Stepwise substitutions in a nanobody against a LysM domain-containing protein

The target was a LysM domain-containing protein from Bacillota.

Target sequence: MGGVTDGFDYVTQEGDTFDMLALDAYNDEFRAEEIIRANPRYAGVVIFDAGVALRIPYLETAAPETLPPWKR

Starting nanobody, numbered sequentially along the chain: QVQLVESGGGSAQPGGSLRLSCAVSGSIFGLVQMGWFRQAPGKQRELVARIGRRFPLINYADSVKGRFTISRDNGWNTVYLQSNSLKPEDSAVYYCNVKMYDYSTGGFEDYWGQGTQVTVSS

Co-folded model of the target and the binder:
């Protein structure tokens, strides 16, 4: 079933990137492609200006509450 | 270059409270997350609380939910941890953490404070 991805809406601030938003939303910057996939018209943006409306999808796996060391 | 200075640690009785603060100096333009971690002797460093800059998402370790509260000032220059109903198992060195995006590399940098000891009497 195609359609609207379950998630929430967000309006960018100056300097946002898909990587930063993925880290903030999922605690995993490597999930940036999930946001890109939900916003294909903006897939070519490297650094956002303020005011761009994005859909931030909910993912079935949330970032863990306990930190695995990023040094692993 | 970002530097973190923690304060507010010390000794408490069981059931007591401490308020930890972490002052962030330097540019916060690429700041993505702030948080508190702790490490007790013989244990791995663990997340206590994390707050994201863009989204209204706060995460707490299960062991502190309902007792600890993370907050920050409007300018993101200070992050706080209000630690209530303290227990001896909360004794640890508490570290402030900031995660910053580096626009020149496209990667992230973690910054850590020196740590502040919290000791709760048994």
């Amino acid at each position: 079933m195609g359609g609207v991805t379950d998630g929430f809406d967000y309006v960018t601030q100056e300097g946002d990137t898909f990587d930063m938003l993925a880290l903030d939303a999922y605690n995993d910057e490597f999930r940036a492609e999930e946001i890109i996939r939900a916003n294909p018209r903006y897939a070519g943006v490297v650094i956002f200006d303020a005011g761009v409306a994005l859909r931030i999808p909910y993912l079935e796996t949330a970032a863990p509450e306990t930190l695995p060391p990023w040094k692993r | 270059q970002v530097q973190l200075v923690e304060s507010g640690g010390g000794s408490a009785q069981p059931g007591g409270s401490l308020r930890l603060s972490c002052a962030v100096s330097g540019s916060i333009f690429g700041l993505v997350q702030m948080g508190w971690f702790r490490q007790a002797p013989g244990k791995q460093r663990e997340l206590v609380a994390r707050i994201g800059r863009r989204f209204p998402l706060i995460n707490y370790a299960d062991s502190v939910k309902g007792r600890f509260t993370i907050s920050r000032d409007n300018g993101w220059n200070t992050v706080y941890l209000q630690s209530n109903s303290l227990k001896p198992e909360d004794s640890a060195v508490y570290y402030c953490n900031v995660k910053m995006y580096d626009y020149s590399t496209g990667g992230f940098e973690d910054y850590w404070g020196q740590g502040t000891q919290v000791t709760v009497s048994s």

However plausible they look, the structures and binding effects described here were computed, not measured.

Step 1 combined G52T in CDR2 with Y101R in CDR3. The variant was predicted to bind about as well as the starting nanobody, which remained the baseline. R101 formed a hydrogen bond with target T17 and a salt bridge with D19, and T52 met target D24. Hydrogen bonds lost elsewhere may have offset these gains.

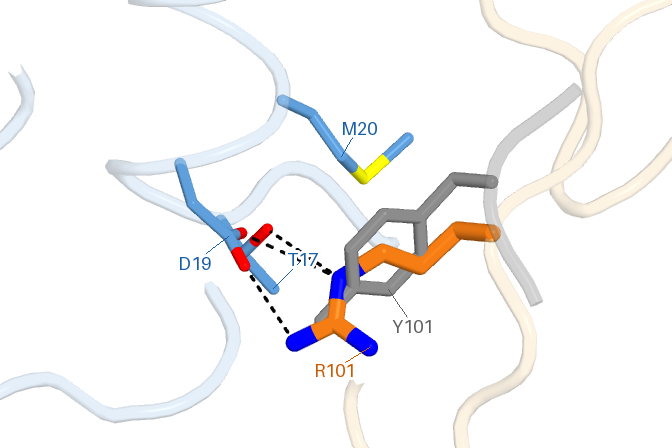
Y101R with target T17, D19 and M20, showing the old side chain in gray, the new one in orange and target residues in blue. Here and below, any dashes link polar atoms that lie close in one sampled model; the discussion ignores those that don't recur across predictions.

When step 2 introduced P56D in CDR2 with Y101R, the modelled complex was about as tight, and neither was kept. Position 56 made no lasting contact in either form. R101 again reached target T17 and D19, so a new salt bridge was no guarantee of improvement.

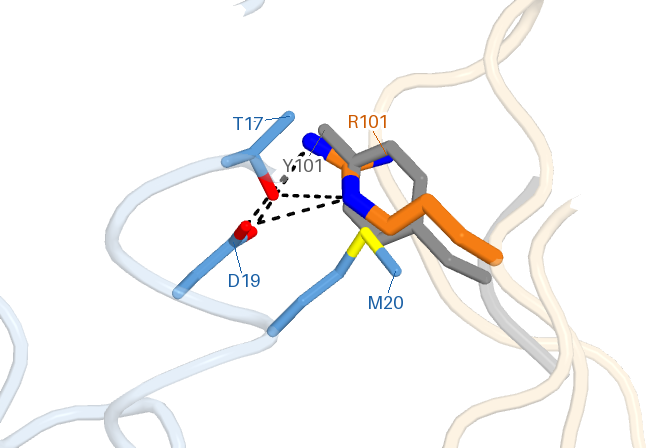
Y101R with target T17, D19 and M20.

Step 3 joined I28L in CDR1 to G52T, R54I and Y101R. This variant bound better in the prediction and became the baseline. The nanobody shifted, and T52 hydrogen-bonded to the side chain and backbone of target D24. I54 gave up the salt bridge to target D16, but binder R53 took it over. L28 stayed off the interface, and no single substitution could be credited.

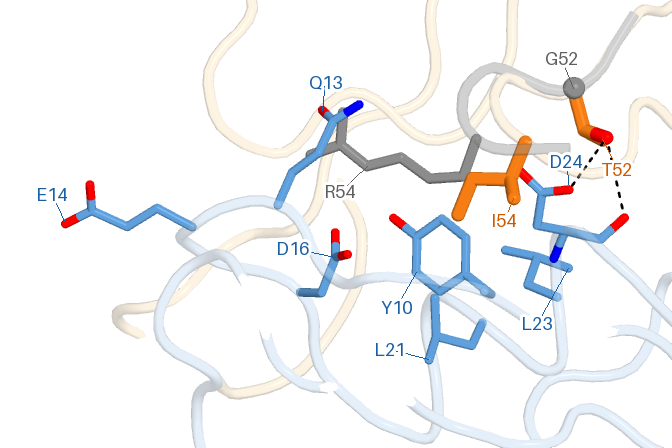
R54I and G52T with target Y10, Q13, D16 and D24.

Step 4, with I54V, F55Y and L57F in CDR2, was expected to bind less tightly than the baseline. Y55 lost target A25, F57 traded target N27 for W70, and T52 lost its bond to the target backbone. The wider hydrophobic contacts of V54 apparently did not compensate.

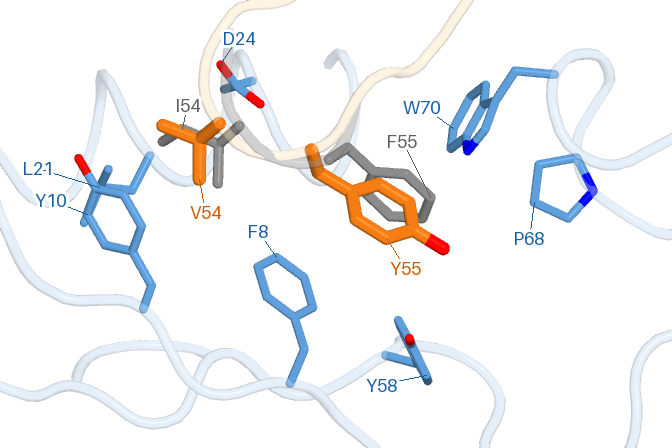
F55Y and I54V with target F8, Y10, D24 and Y58, the old binder overlaid on the new pose.

When step 5 introduced I54R and P56D, the computed complex was tighter, and both were carried forward. The pose shifted again. R54 recovered the salt bridge to target D16 and hydrogen-bonded to Y10 and Q13, while binder F55 gained target Y10, D24 and I56. Since D56 only grazed the target, arginine seemed the likelier contributor, though it was not tested alone.

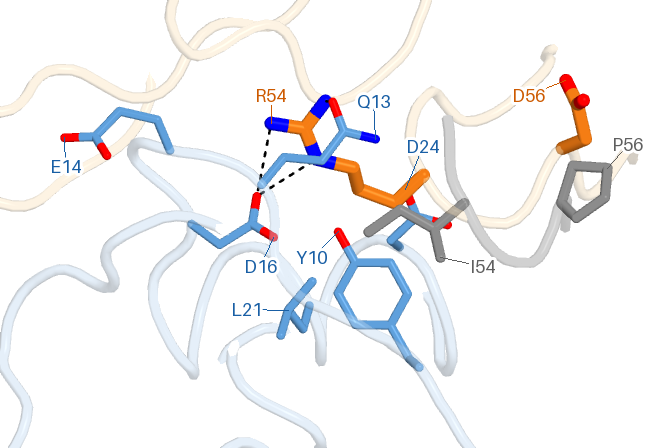
I54R and P56D with target Y10, Q13, D16 and D24.

Step 6 made F29S in CDR1 and R101Y, Y103R and F108Y in CDR3. The variant was predicted to bind far worse. Positions 29, 101 and 103 all disengaged, giving up contacts along the target from E14 to M20. A hydrogen bond from Y108 to target D19 seemed a poor exchange.

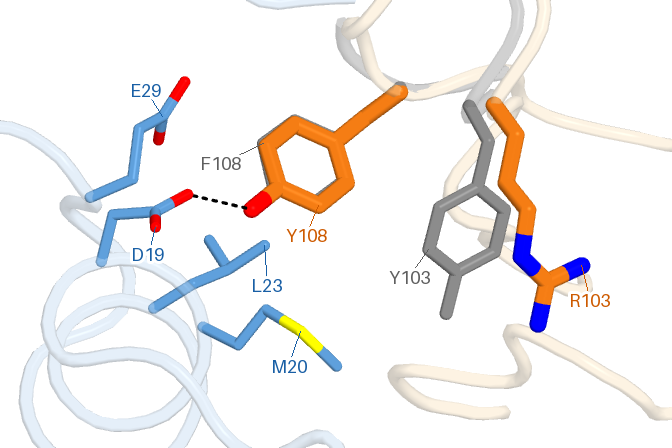
F108Y and Y103R with target D19, M20, L23 and E29, the old binder overlaid on the new pose.

Step 7, with R53T, R54V, L57Q and R101E, was expected to bind less tightly. The salt bridges to target D16 and D19 disappeared. Removing arginines and adding a glutamate probably suited this acidic surface poorly.

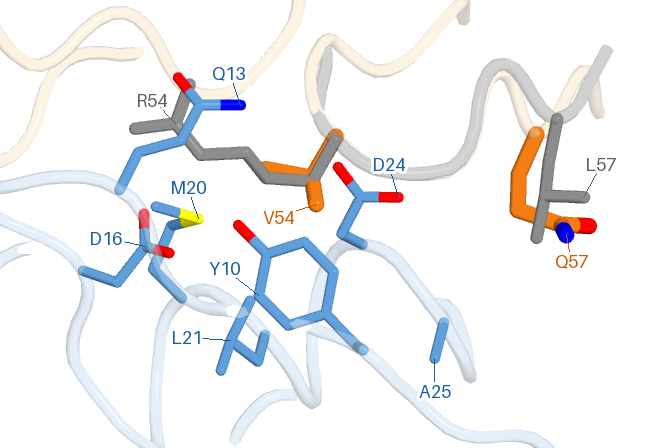
R54V and L57Q with target Y10, D16, D24 and A25.

When step 8 introduced F29M, R53L, R101Y and F108Y, the modelled complex was much weaker. M29 only brushed target E14 and G15, Y101 could not form the salt bridge to target D19, and Y108 lost target M20. L53 kept its backbone bond to target D24. Several losses may have added up.

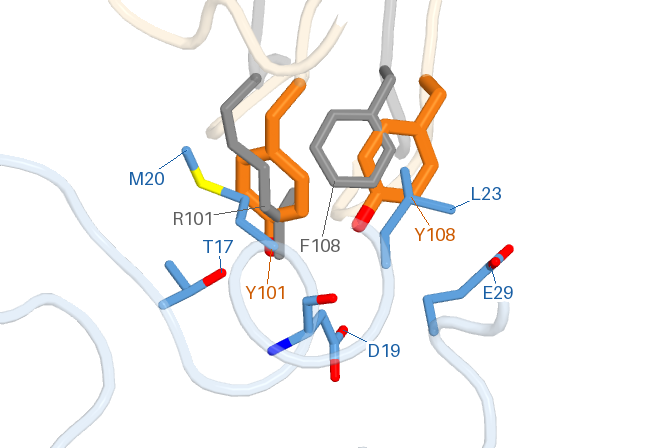
F108Y and R101Y with target T17, D19, M20 and L23.

Step 9 combined V32R in CDR1 with L57I and the CDR3 substitutions K99Q and G106E. Predicted binding was far worse. R32 gained a salt bridge to target D24, but binder T52 and R53 lost their hydrogen bonds to that aspartate, suggesting competition for it. R32 also left target M20, and Q99 left target L23.

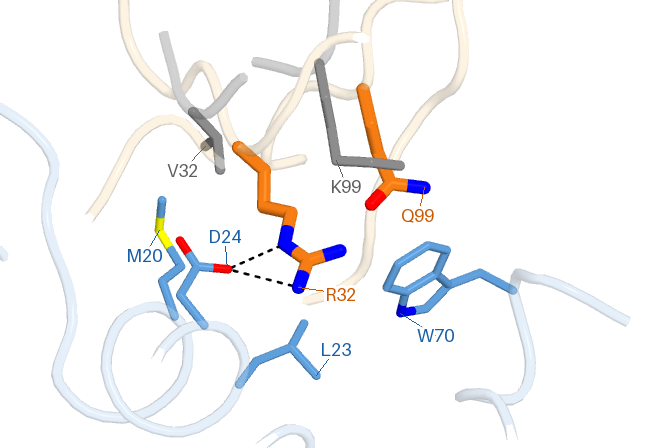
V32R and K99Q with target M20, L23, D24 and W70.

Step 10, with R101Y and F108Y, was expected to bind less tightly. Y108 hydrogen-bonded to target D19 but lost M20, and the salt bridge from position 101 was gone. Steps 6 and 8 included this pair and fared worse still, which suggested that their other substitutions carried a further cost.

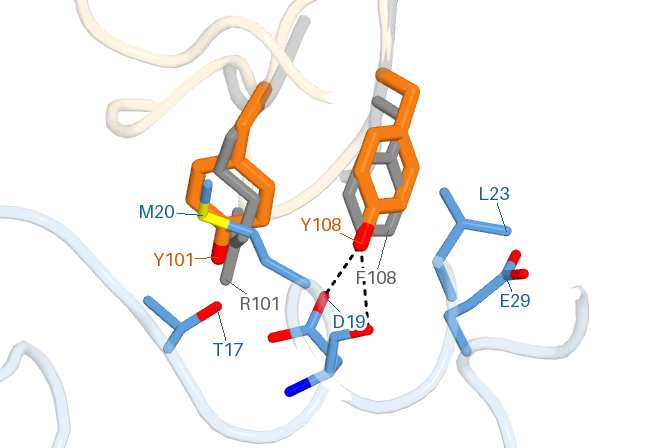
F108Y and R101Y with target T17, D19, M20 and E29.

When step 11 introduced G30A, V32A, R53Q and F55W across CDR1 and CDR2, the computed complex was weaker. The small A32 gave up valine's hydrophobic contacts with target M20 and L23. W55 lost target L21 and the backbone bond to D24, perhaps because its larger ring fitted less well.

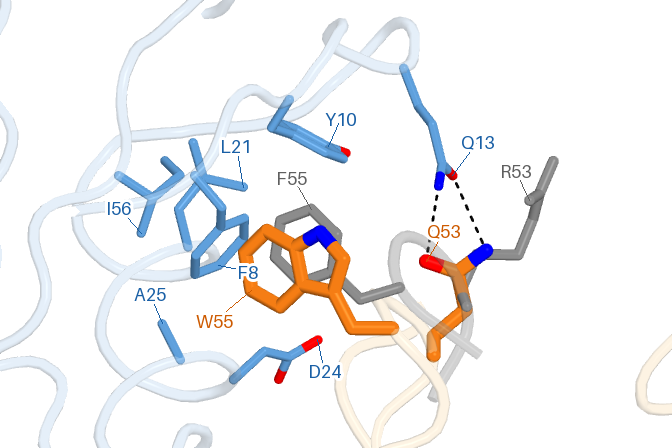
F55W and R53Q with target F8, Y10, Q13, L21 and D24.

Step 12 made R50K and F55M in CDR2, and the variant bound far worse in the prediction. The contacts did little to explain this: K50 still hydrogen-bonded to target N27, and M55 kept all of phenylalanine's neighbours. A rigid ring may fit beside target F8 and Y10 better than a flexible chain, but R50K could have shared the blame.

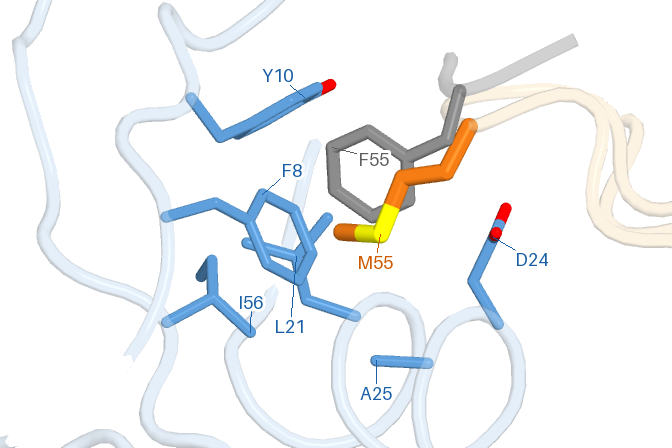
F55M with target F8, Y10, L21, D24, A25 and I56.

Step 13, with F29L and Q33I in CDR1 plus L57I, was expected to bind more tightly and became the baseline. Where Q33 had lacked a consistent partner, I33 rested against target L23, a plausible hydrophobic gain. I57 retained target A25, L29 eased away from target E14 and G15, and binder V32 gained target D24. The individual effects were not separated.

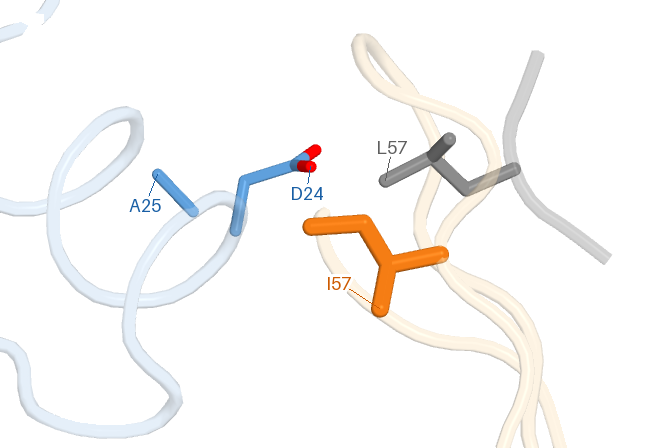
L57I with target D24 and A25.

When step 14 introduced L31F in CDR1 with F55R, the predicted complex was much weaker. The variant could not be placed reliably, so its contacts were unknown. Putting a charge into the largely hydrophobic site occupied by F55 was a likely cause.

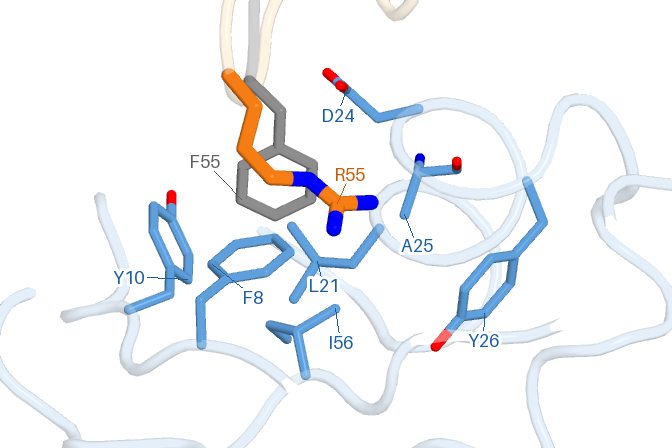
F55R overlaid on the earlier design's pose, with target F8, Y10, L21 and I56.

Step 15 made L31S, Y103H and F108H, and computed binding was far worse. H103 lost tyrosine's hydrogen bond to the backbone of target G15 and its contacts with M20 and I47. H108 retained only target L23. The smaller, more polar histidines probably covered these surfaces poorly.

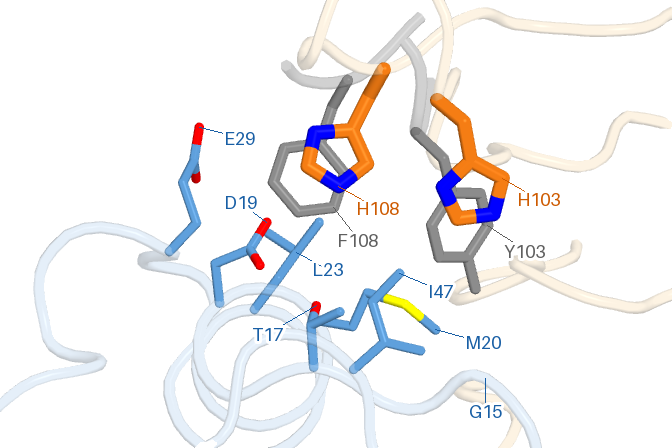
F108H and Y103H with target G15, M20, L23 and I47.

Step 16, with G30I, I33L and F108V, was expected to bind far less tightly. V108 no longer reached target D19 or M20, although I30 met M20 and L33 kept target L23. Lost bulk at 108 may have mattered, or replacing glycine may have strained CDR1.

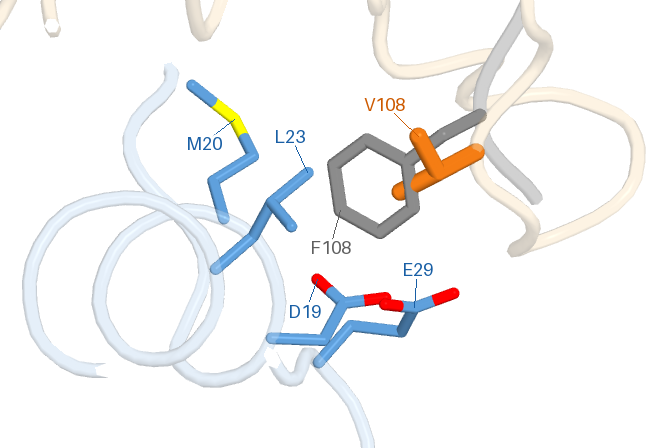
F108V with target D19, M20, L23 and E29.

When step 17 introduced I33E and R101Y, the modelled complex was weaker. E33 abandoned target L23, and Y101 lost the salt bridge to target D19. Both also made the nanobody more negative, which was probably unhelpful against an acidic site.

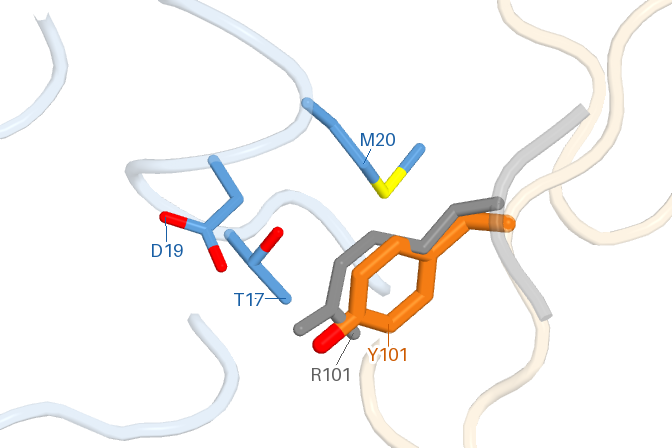
R101Y with target T17, D19 and M20.

Step 18 paired F55Q with R101S, and the variant was predicted to bind far worse. No dependable arrangement of the complex emerged. Removing both an aromatic anchor and the charged partner of target D19 offered a possible explanation.

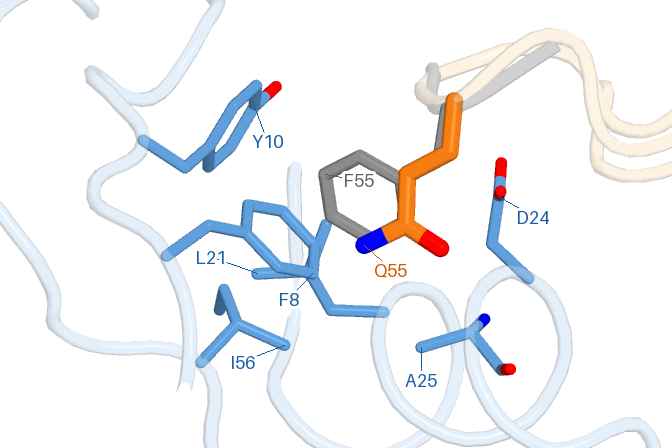
F55Q overlaid on the earlier design's pose, with target F8, Y10, L21 and I56.

Step 19, with L29Y and F108I, was expected to bind about as well as the baseline and was not kept. I108 lost target D19 and M20, while Y29 hydrogen-bonded to target E14 and lay against G15. Either the effects balanced, or those contacts at 108 mattered less than step 16 suggested.

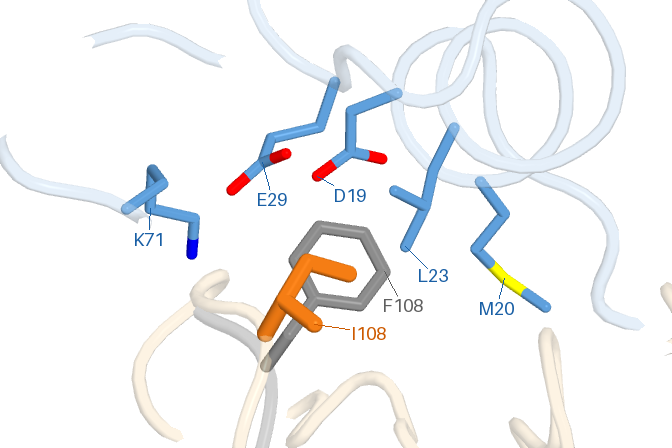
F108I with target D19, M20, L23, E29 and K71.

The best design came from step 13 and was predicted to bind far better than the start, with a confidently modelled interface. It carried I28L, F29L, Q33I, G52T, P56D, L57I and Y101R.

Final sequence: QVQLVESGGGSAQPGGSLRLSCAVSGSLLGLVIMGWFRQAPGKQRELVARITRRFDIINYADSVKGRFTISRDNGWNTVYLQSNSLKPEDSAVYYCNVKMRDYSTGGFEDYWGQGTQVTVSS

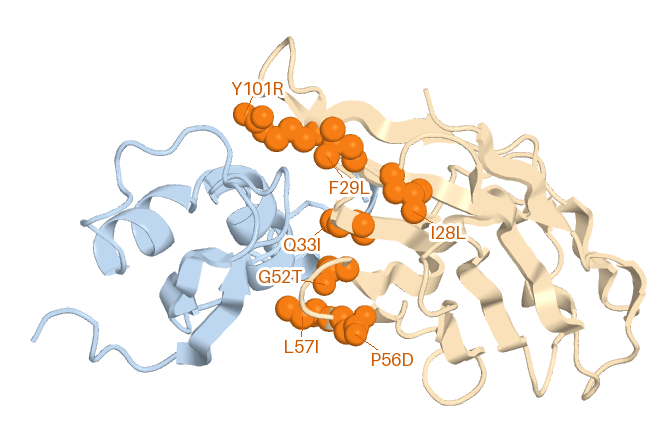
The final complex, with the target in pale blue, the binder in pale orange and side chains that differ from the start as orange spheres.

The predictions favored a binder that covered the target's hydrophobic patches and paired with the aspartates beside them. In CDR2, that meant phenylalanine at 55 against target F8, Y10, L21, A25 and I56, and arginine at 54 for target D16. Threonine at 52 and the backbone of residues 53 to 55 supplied hydrogen bonds to target D24. Around target M20 and L23, the predictions favored hydrophobic side chains at binder 32, 33 and 108, with tyrosine at 103 also bonding to the backbone of target G15. Arginine at 101 matched target D19; it brought no evident gain at first, but every later variant lacking it fell behind.

The changes to avoid were replacing binder F55 or Y103, placing charges at 32 or 33, making 108 more polar, and stripping away the arginines that faced target aspartates. Because every step changed several residues, these preferences remained inferences from combinations.